# A minibinder for the archaeal UPF0212 protein EF808_07920

Target sequence: MNYLVVLEVPVVLRNVGTRDDAANIAISQVGKKLKRVNLEYVKIDIGASQCPMCSGLFSSAFVVGKMGLVGVYLTMKVFNAENEKHAENIAKSSIGRALKDVPLKTYDIERLKE

Starting binder: SSKIKIKLKKLKKEFEAIQKELQKLLMKLMELYKKAEENEEEEEEGEGSEEEIEKEEKKLLKKFFELNSKLIKVFKKYKKAEEEEEN

Backbone model:
Amino acid sequence: MNYLVVLEVPVVLRNVGTRDDAANIAISQVGKKLKRVNLEYVKIDIGASQCPMCSGLFSSAFVVGKMGLVGVYLTMKVFNAENEKHAENIAKSSIGRALKDVPLKTYDIERLKE
Amino acid sequence: SSKIKIKLKKLKKEFEAIQKELQKLLMKLMELYKKAEENEEEEEEGEGSEEEIEKEEKKLLKKFFELNSKLIKVFKKYKKAEEEEEN
Repeated sequence: MNYLVVLEVPVVLRNVGTRDDAANIAISQVGKKLKRVNLEYVKIDIGASQCPMCSGLFSSAFVVGKMGLVGVYLTMKVFNAENEKHAENIAKSSIGRALKDVPLKTYDIERLKE
Repeated sequence: SSKIKIKLKKLKKEFEAIQKELQKLLMKLMELYKKAEENEEEEEEGEGSEEEIEKEEKKLLKKFFELNSKLIKVFKKYKKAEEEEEN
């Protein structure tokens, strides 16, 4: 069975001045680490979307003083998993190898129909 | 339909409530970082204070990312309900 697994990666950055810089730096750092282990196909997202409730762009990037706080969402297709838990373990193992010592939380798992 | 409009109104209230909690956490983090800066300038022997600040920072960051994850899920539910209204 095939699954889409979304993992949340908390990224804390020092010496950032704007939310856009925090977001761009976080995406770049995560992307470079994924590339080193041939995980370029993993989708990187910061949860940005037009917000119908607040008339602006909603995103997972914040700046507090000079610290950037970014929730990065990584979407990985996992093929030929036995179940949801197996797919979760594969995603955490693969992405954890790229993003050493970073807590990975499962945000969502969706079974793909094929 | 009025059921979808009621659902959207409830989700908007939940979204706004979580945003308010996140703002409170951001304010607490700001105060914590300001306190850490003041300790460095005063050259205090606050090694225990430094350890307490780091412990509190980890606690606040954990809560912050947990609330932010919940906020995104509420937003996603809102978008789905909005699509149902259009159909």

Every structure and binding effect described here is a computational prediction, not a measurement.

## L29→I/S69→H/Y78→F

If L29→I/S69→H/Y78→F is introduced into the starting binder, the first reference, predicted binding weakens sharply. In the reference, L29 on helix 1 grazes target V64 and L69. On helix 2, S69 lies at the edge of target E8, Y73 and Y107, and Y78 rests on target P52 and M53. Histidine may crowd a site that suits serine, but the variant has no reliable pose in which to trace the cause.

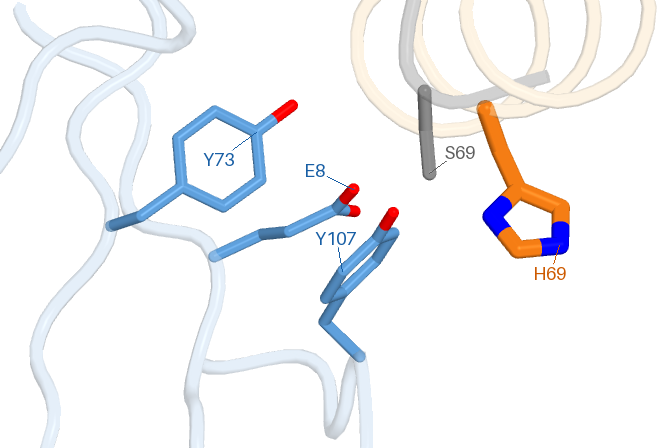
S69→H beside target E8, Y73 and Y107, with the old side chain gray, the new one orange and target residues blue. Here and below, any dashes link polar atoms that lie close in one sampled model; only those that persist from model to model count as bonds in the text.

## Q23→E/F75→L

Predicted binding, given Q23→E/F75→L, rises. Position 23 on helix 1 makes no lasting contact as either residue. F75 on helix 2 spreads across a target loop, touching S49, C51, P52, M53 and F58, whereas leucine keeps only P52 and F58. The smaller hydrophobic group may fit the loop more easily, although the thinner contacts do not explain the gain. This variant becomes the reference.

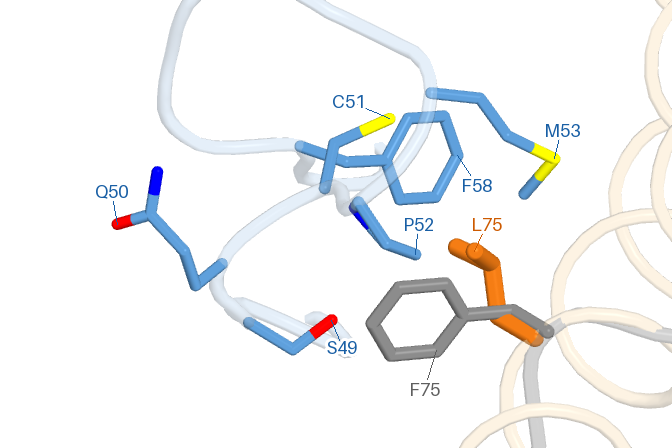
F75→L at the target loop that includes P52, M53 and F58.

## L29→F/Y33→V

L29→F/Y33→V leaves the binder weaker in the prediction. F29 settles against target L69, but V33 hardly reaches target M67, which tyrosine covers along with V64. Binder N68 also loses its hydrogen bond to target S60. Valine is plausibly too short to replace the ring, and the reference stays.

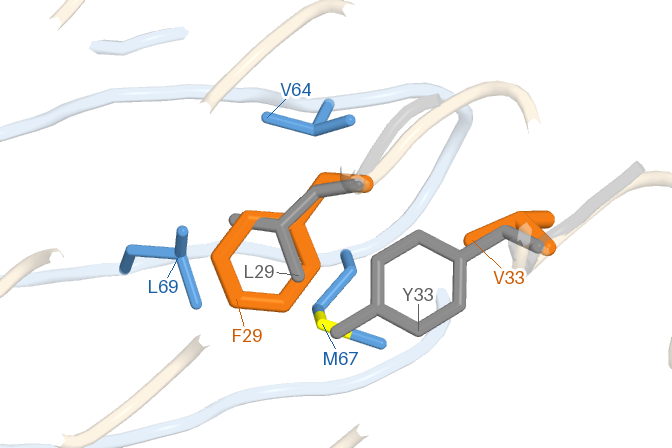
L29→F/Y33→V near target V64, M67 and L69.

## M30→D/F65→L

With M30→D/F65→L, binding is expected to improve. Position 30 trades target V64 and G65 for M67. F65 on helix 2 lies over target P10, V12 and L69 to G71; leucine keeps P10 and turns to E8, V9, P103 and K105. Binder L22 and L26 also gain contact with target F62. Removing the ring may let the helices settle differently on the strands, though neither edit is tested alone. This is the new reference.

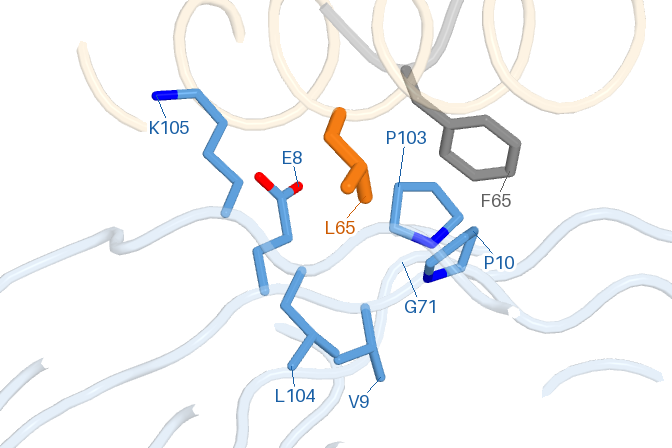
F65→L among target E8, V9, P10, P103 and K105.

## E66→W/K79→Y

Modelled binding, given E66→W/K79→Y, drops. Tryptophan only brushes target K105, as glutamate does. Near the end of helix 2, K79 hydrogen-bonds to the backbone of target Q50 and leans on P52, while tyrosine merely rests against Q50. A flexible donor seems better suited to this loop, and the edits are discarded.

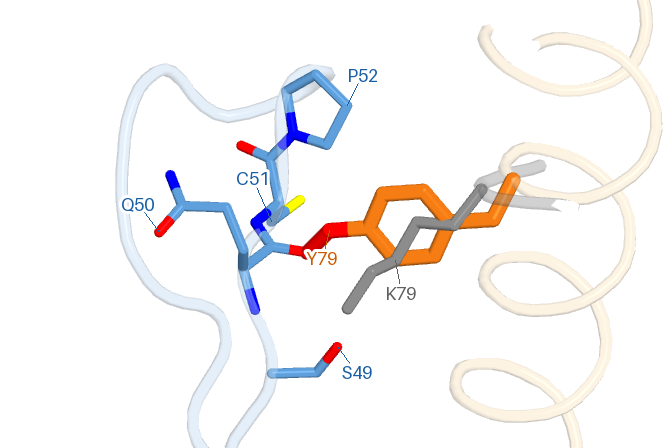
K79→Y beside target S49, Q50, C51 and P52.

## L26→E/F64→M

L26→E/F64→M leaves the binder far weaker by prediction, without a dependable pose. In the reference, L26 meets target F62, V64 and L69, and F64 covers target P10, F62 and L69 to G71. The two helices thus share one hydrophobic patch. Burying a carboxylate there is probably costly, and methionine lacks the broad face of the ring. The reference stays.

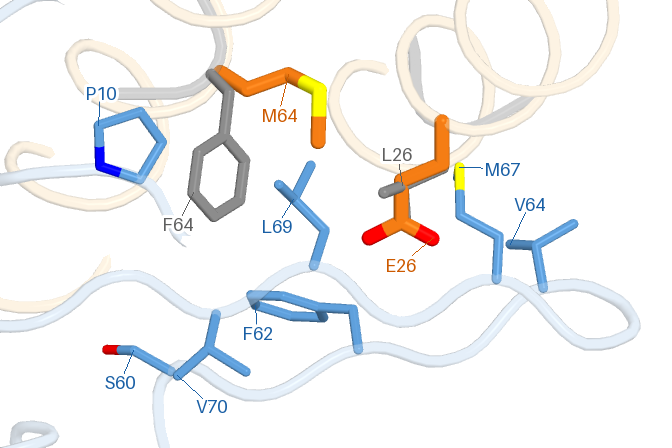
L26→E/F64→M laid onto the earlier pose, near target P10, F62, V64 and L69.

## E21→Q/K58→Y

If E21→Q/K58→Y is introduced, predicted binding stays about the same. Position 21 has no persistent target partner before or after. On helix 2, tyrosine lies against target V102 and P103, where K58 only skims P103. This added contact at the rim appears to be worth little, and the edits are not kept.

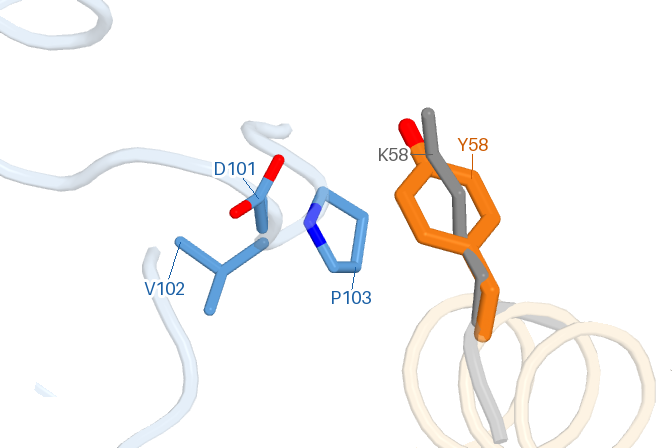
K58→Y next to target D101, V102 and P103.

## K62→A/L65→K/L71→F

Computed binding, given K62→A/L65→K/L71→F, drops steeply, and no trustworthy pose emerges. In the reference, K62 touches target P103, L71 touches target F58, and L65 nestles among target V9, P10 and P103. Lysine at 65 would bring charge to those nonpolar residues, close to target K105. That is a plausible cause, though the other helix 2 edits may contribute. The reference is unchanged.

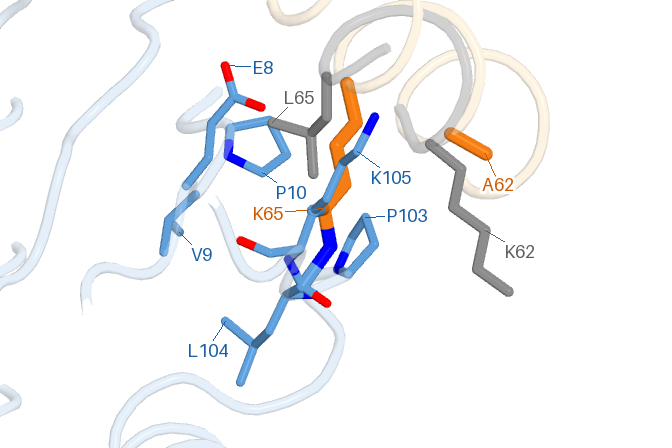
L65→K/K62→A near target P10, P103 and K105.

## L26→F/L65→F/Y78→M

L26→F/L65→F/Y78→M leaves a much weaker predicted binder. F26 adds target V63 to leucine's partners, F65 loses target P103, and M78 keeps target P52 and M53. Binder L29, K62 and F64 each give up a contact. The two rings may be too bulky for the helices to seat well, which would agree with the earlier gain when F65 was replaced. The reference stays.

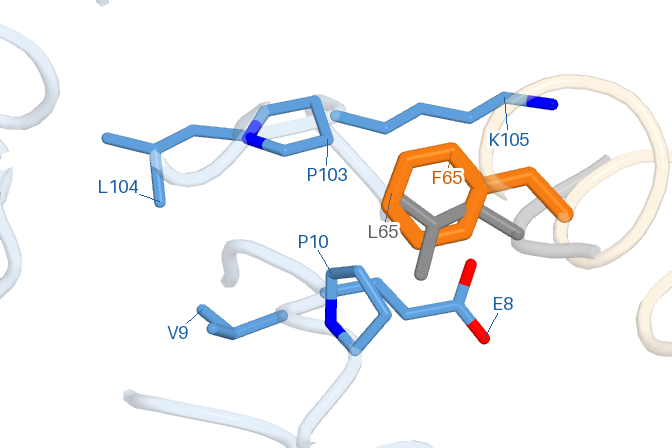
L65→F among target E8, V9, P10, P103 and K105.

## F15→M/L22→F

With F15→M/L22→F, both on helix 1, binding is predicted to weaken greatly. F15 lies against target C51, M53 and C54, and methionine holds none of them. F22 still meets only target F62, while binder N68 loses its hydrogen bond to target S60. The ring at 15 probably helps anchor the cysteine-bearing loop. Neither edit is kept.

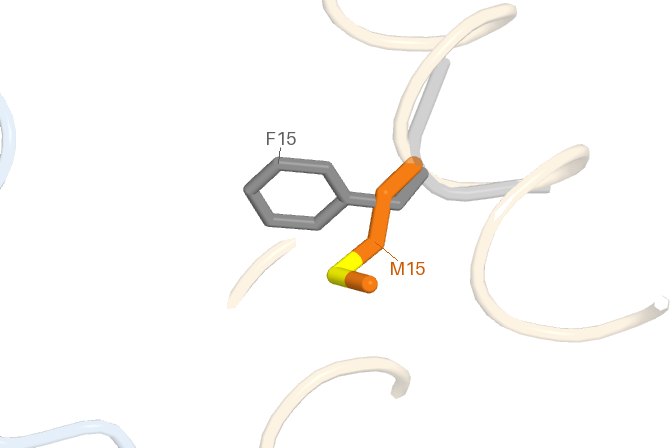
F15→M, with the old binder laid onto the new pose and no target residue close enough to draw.

## K58→Y/N68→L/E82→K

Predicted binding, given K58→Y/N68→L/E82→K, stays level. Y58 reaches target D101 to P103, and K82 loses glutamate's contact with target P52. In the middle of helix 2, N68 hydrogen-bonds to target E8, S60 and Y73; leucine instead presses against E8, S60 and F62. Nonpolar contact may compensate for the lost bonds. The reference stays.

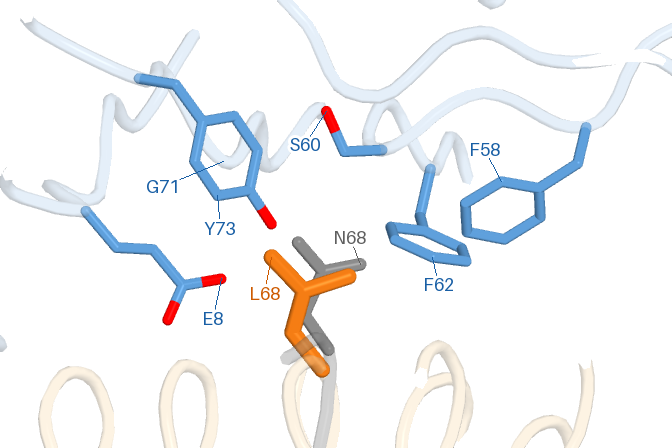
N68→L amid target E8, S60, F62 and Y73.

## L71→N/E82→K

L71→N/E82→K leaves an about equally good binder in the model. Asparagine keeps leucine's contact with target F58, and K82 again leaves target P52. Binder F15 gains contacts on the loop as I72 and L75 lose some. Positions 71 and 82 appear tolerant, but the edits are not carried forward.

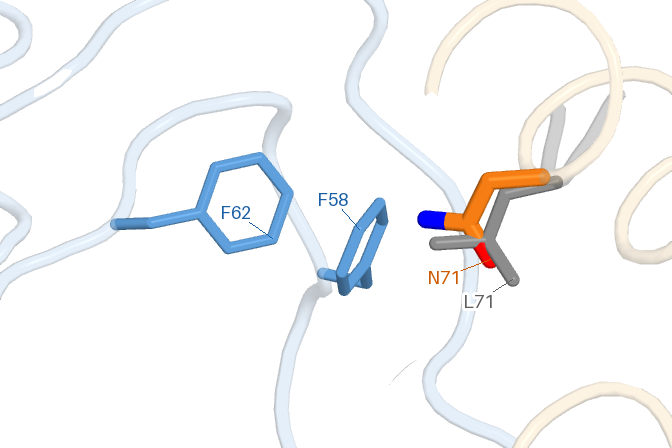
L71→N beside target F58 and F62.

## L22→W/I72→F

If L22→W/I72→F is introduced, predicted binding weakens. W22 finds no partner beyond target F62. I72 sits against target F58 and Y73, whereas phenylalanine leaves Y73 and extends over G47 to S49 and F58 to S60. Binder N68 and K79 lose hydrogen bonds to target S60 and Q50, suggesting that the extra bulk displaces helix 2. The reference stays.

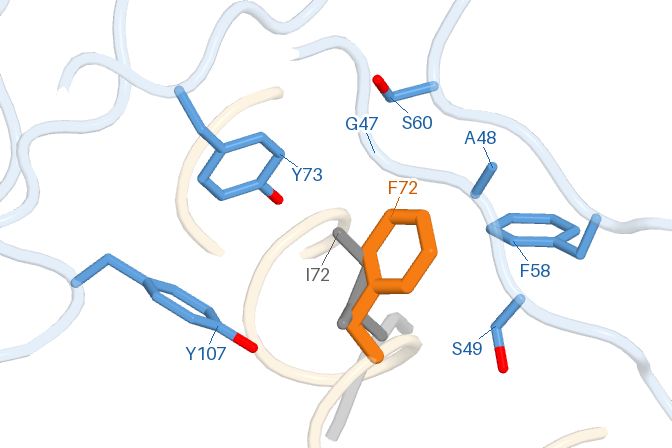
I72→F among target G47, A48, S49, F58, S60 and Y73.

## L22→I/L26→I/N68→L

Modelled binding, given L22→I/L26→I/N68→L, rises. I22 keeps target F62, and I26 adds M67 to target F62, V64 and L69. L68 exchanges asparagine's hydrogen bonds for close contact with target E8, S60, F62 and Y73. All three aliphatic side chains now meet target F62, plausibly giving a snugger hydrophobic core. N68→L brought no net gain with other partners, so it cannot take the credit alone. This variant becomes the reference.

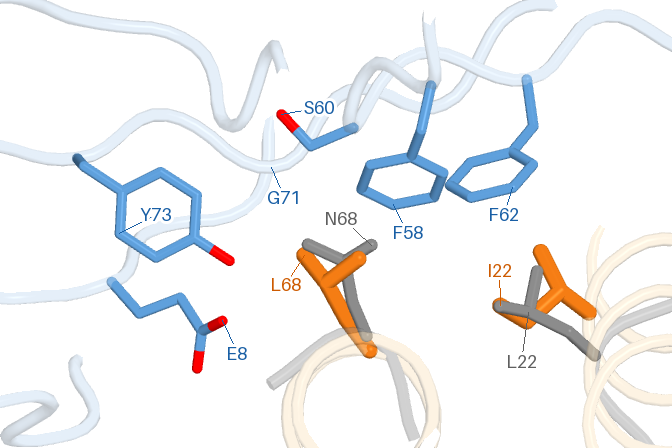
N68→L/L22→I around target S60, F62 and Y73.

## L29→R/F64→K

L29→R/F64→K leaves the binder far weaker in the prediction, with no credible pose. Both original residues touch target L69, and F64 also covers target P10 and F62. Charged groups would shed water there without finding an acidic partner, which likely explains the loss. The reference stays.

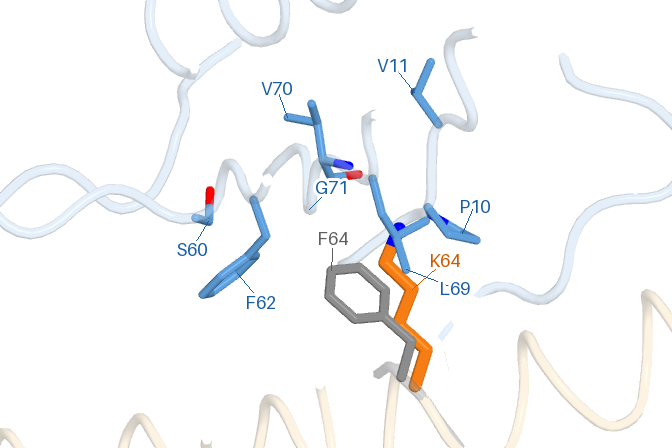
F64→K laid onto the earlier pose, over target P10, F62, L69 and G71.

## K62→V/E82→M

With K62→V/E82→M, binding is expected to stay about the same. Valine touches target P103 as lysine does, and methionine replaces glutamate against target P52. These peripheral contacts seem not to need a charge, and the edits are not adopted.

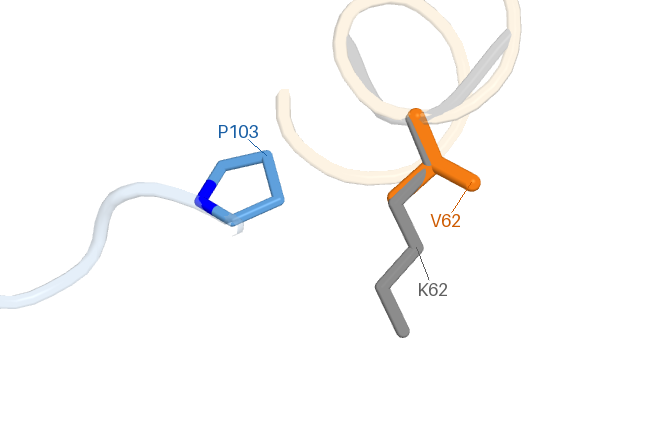
K62→V next to target P103.

## L29→K/Y33→A/L68→Q

Predicted binding, given L29→K/Y33→A/L68→Q, drops sharply. K29 moves from target L69 to V12, near the like charge of target R14. Y33 spans target V12, R14 and M67, but alanine only grazes R14. Q68 retains target S60 and F62 while losing E8 and Y73. Repulsion and lost packing probably combine, and the reference stays.

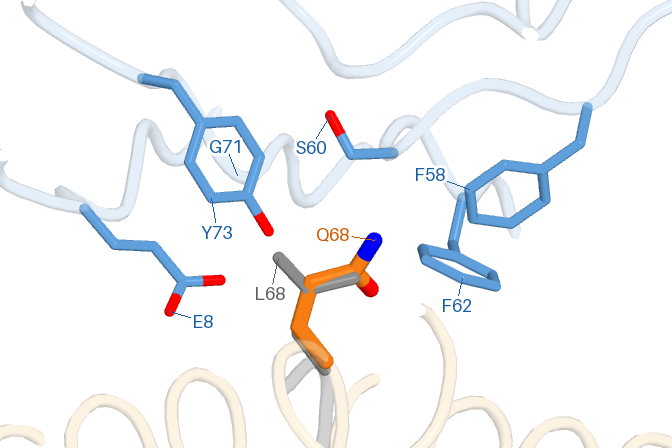
L68→Q amid target E8, S60, F62 and Y73.

## What the target wants from a binder

The best design carries L22→I/Q23→E/L26→I/M30→D/F65→L/N68→L/F75→L. It has a confidently modelled interface and is predicted to bind far better than the starting binder.

Final binder: SSKIKIKLKKLKKEFEAIQKEIEKLIMKLDELYKKAEENEEEEEEGEGSEEEIEKEEKKLLKKFLELLSKLIKVLKKYKKAEEEEEN

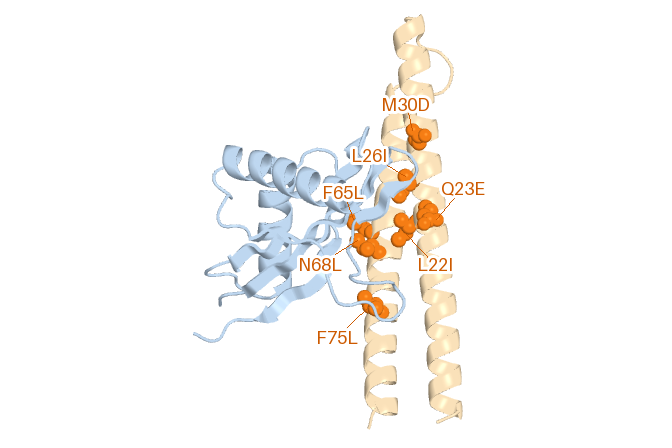
The final complex, with the target pale blue, the binder pale orange and the changed side chains as orange spheres.

The predictions favor hydrophobic cover for the target's strands around P10, F62, V64 and L69. Binder F64 supplies an aromatic face, surrounded by aliphatic I22, I26, L29, L65 and L68. Y33 extends this cover to target V12, R14 and M67. The target loop from S49 to F58 is held by aromatic F15 and Y78, compact I72 and L75, and the hydrogen-bonding K79. In the final model, binder E37 also forms a salt bridge with target R14, while binder S69 and K76 hydrogen-bond to target E8 and Y107.

Because the edits come in groups, these preferences are inferences. The predictions disfavor charge at binder positions 26, 29, 64 and 65, larger rings at 22, 26, 65 and 72, and loss of the ring at 15 or 33. Positions 21, 58, 62 and 82 tolerate change with little predicted effect. Overall, they favor side chains sized to the hydrophobic surface over those that simply touch more of it.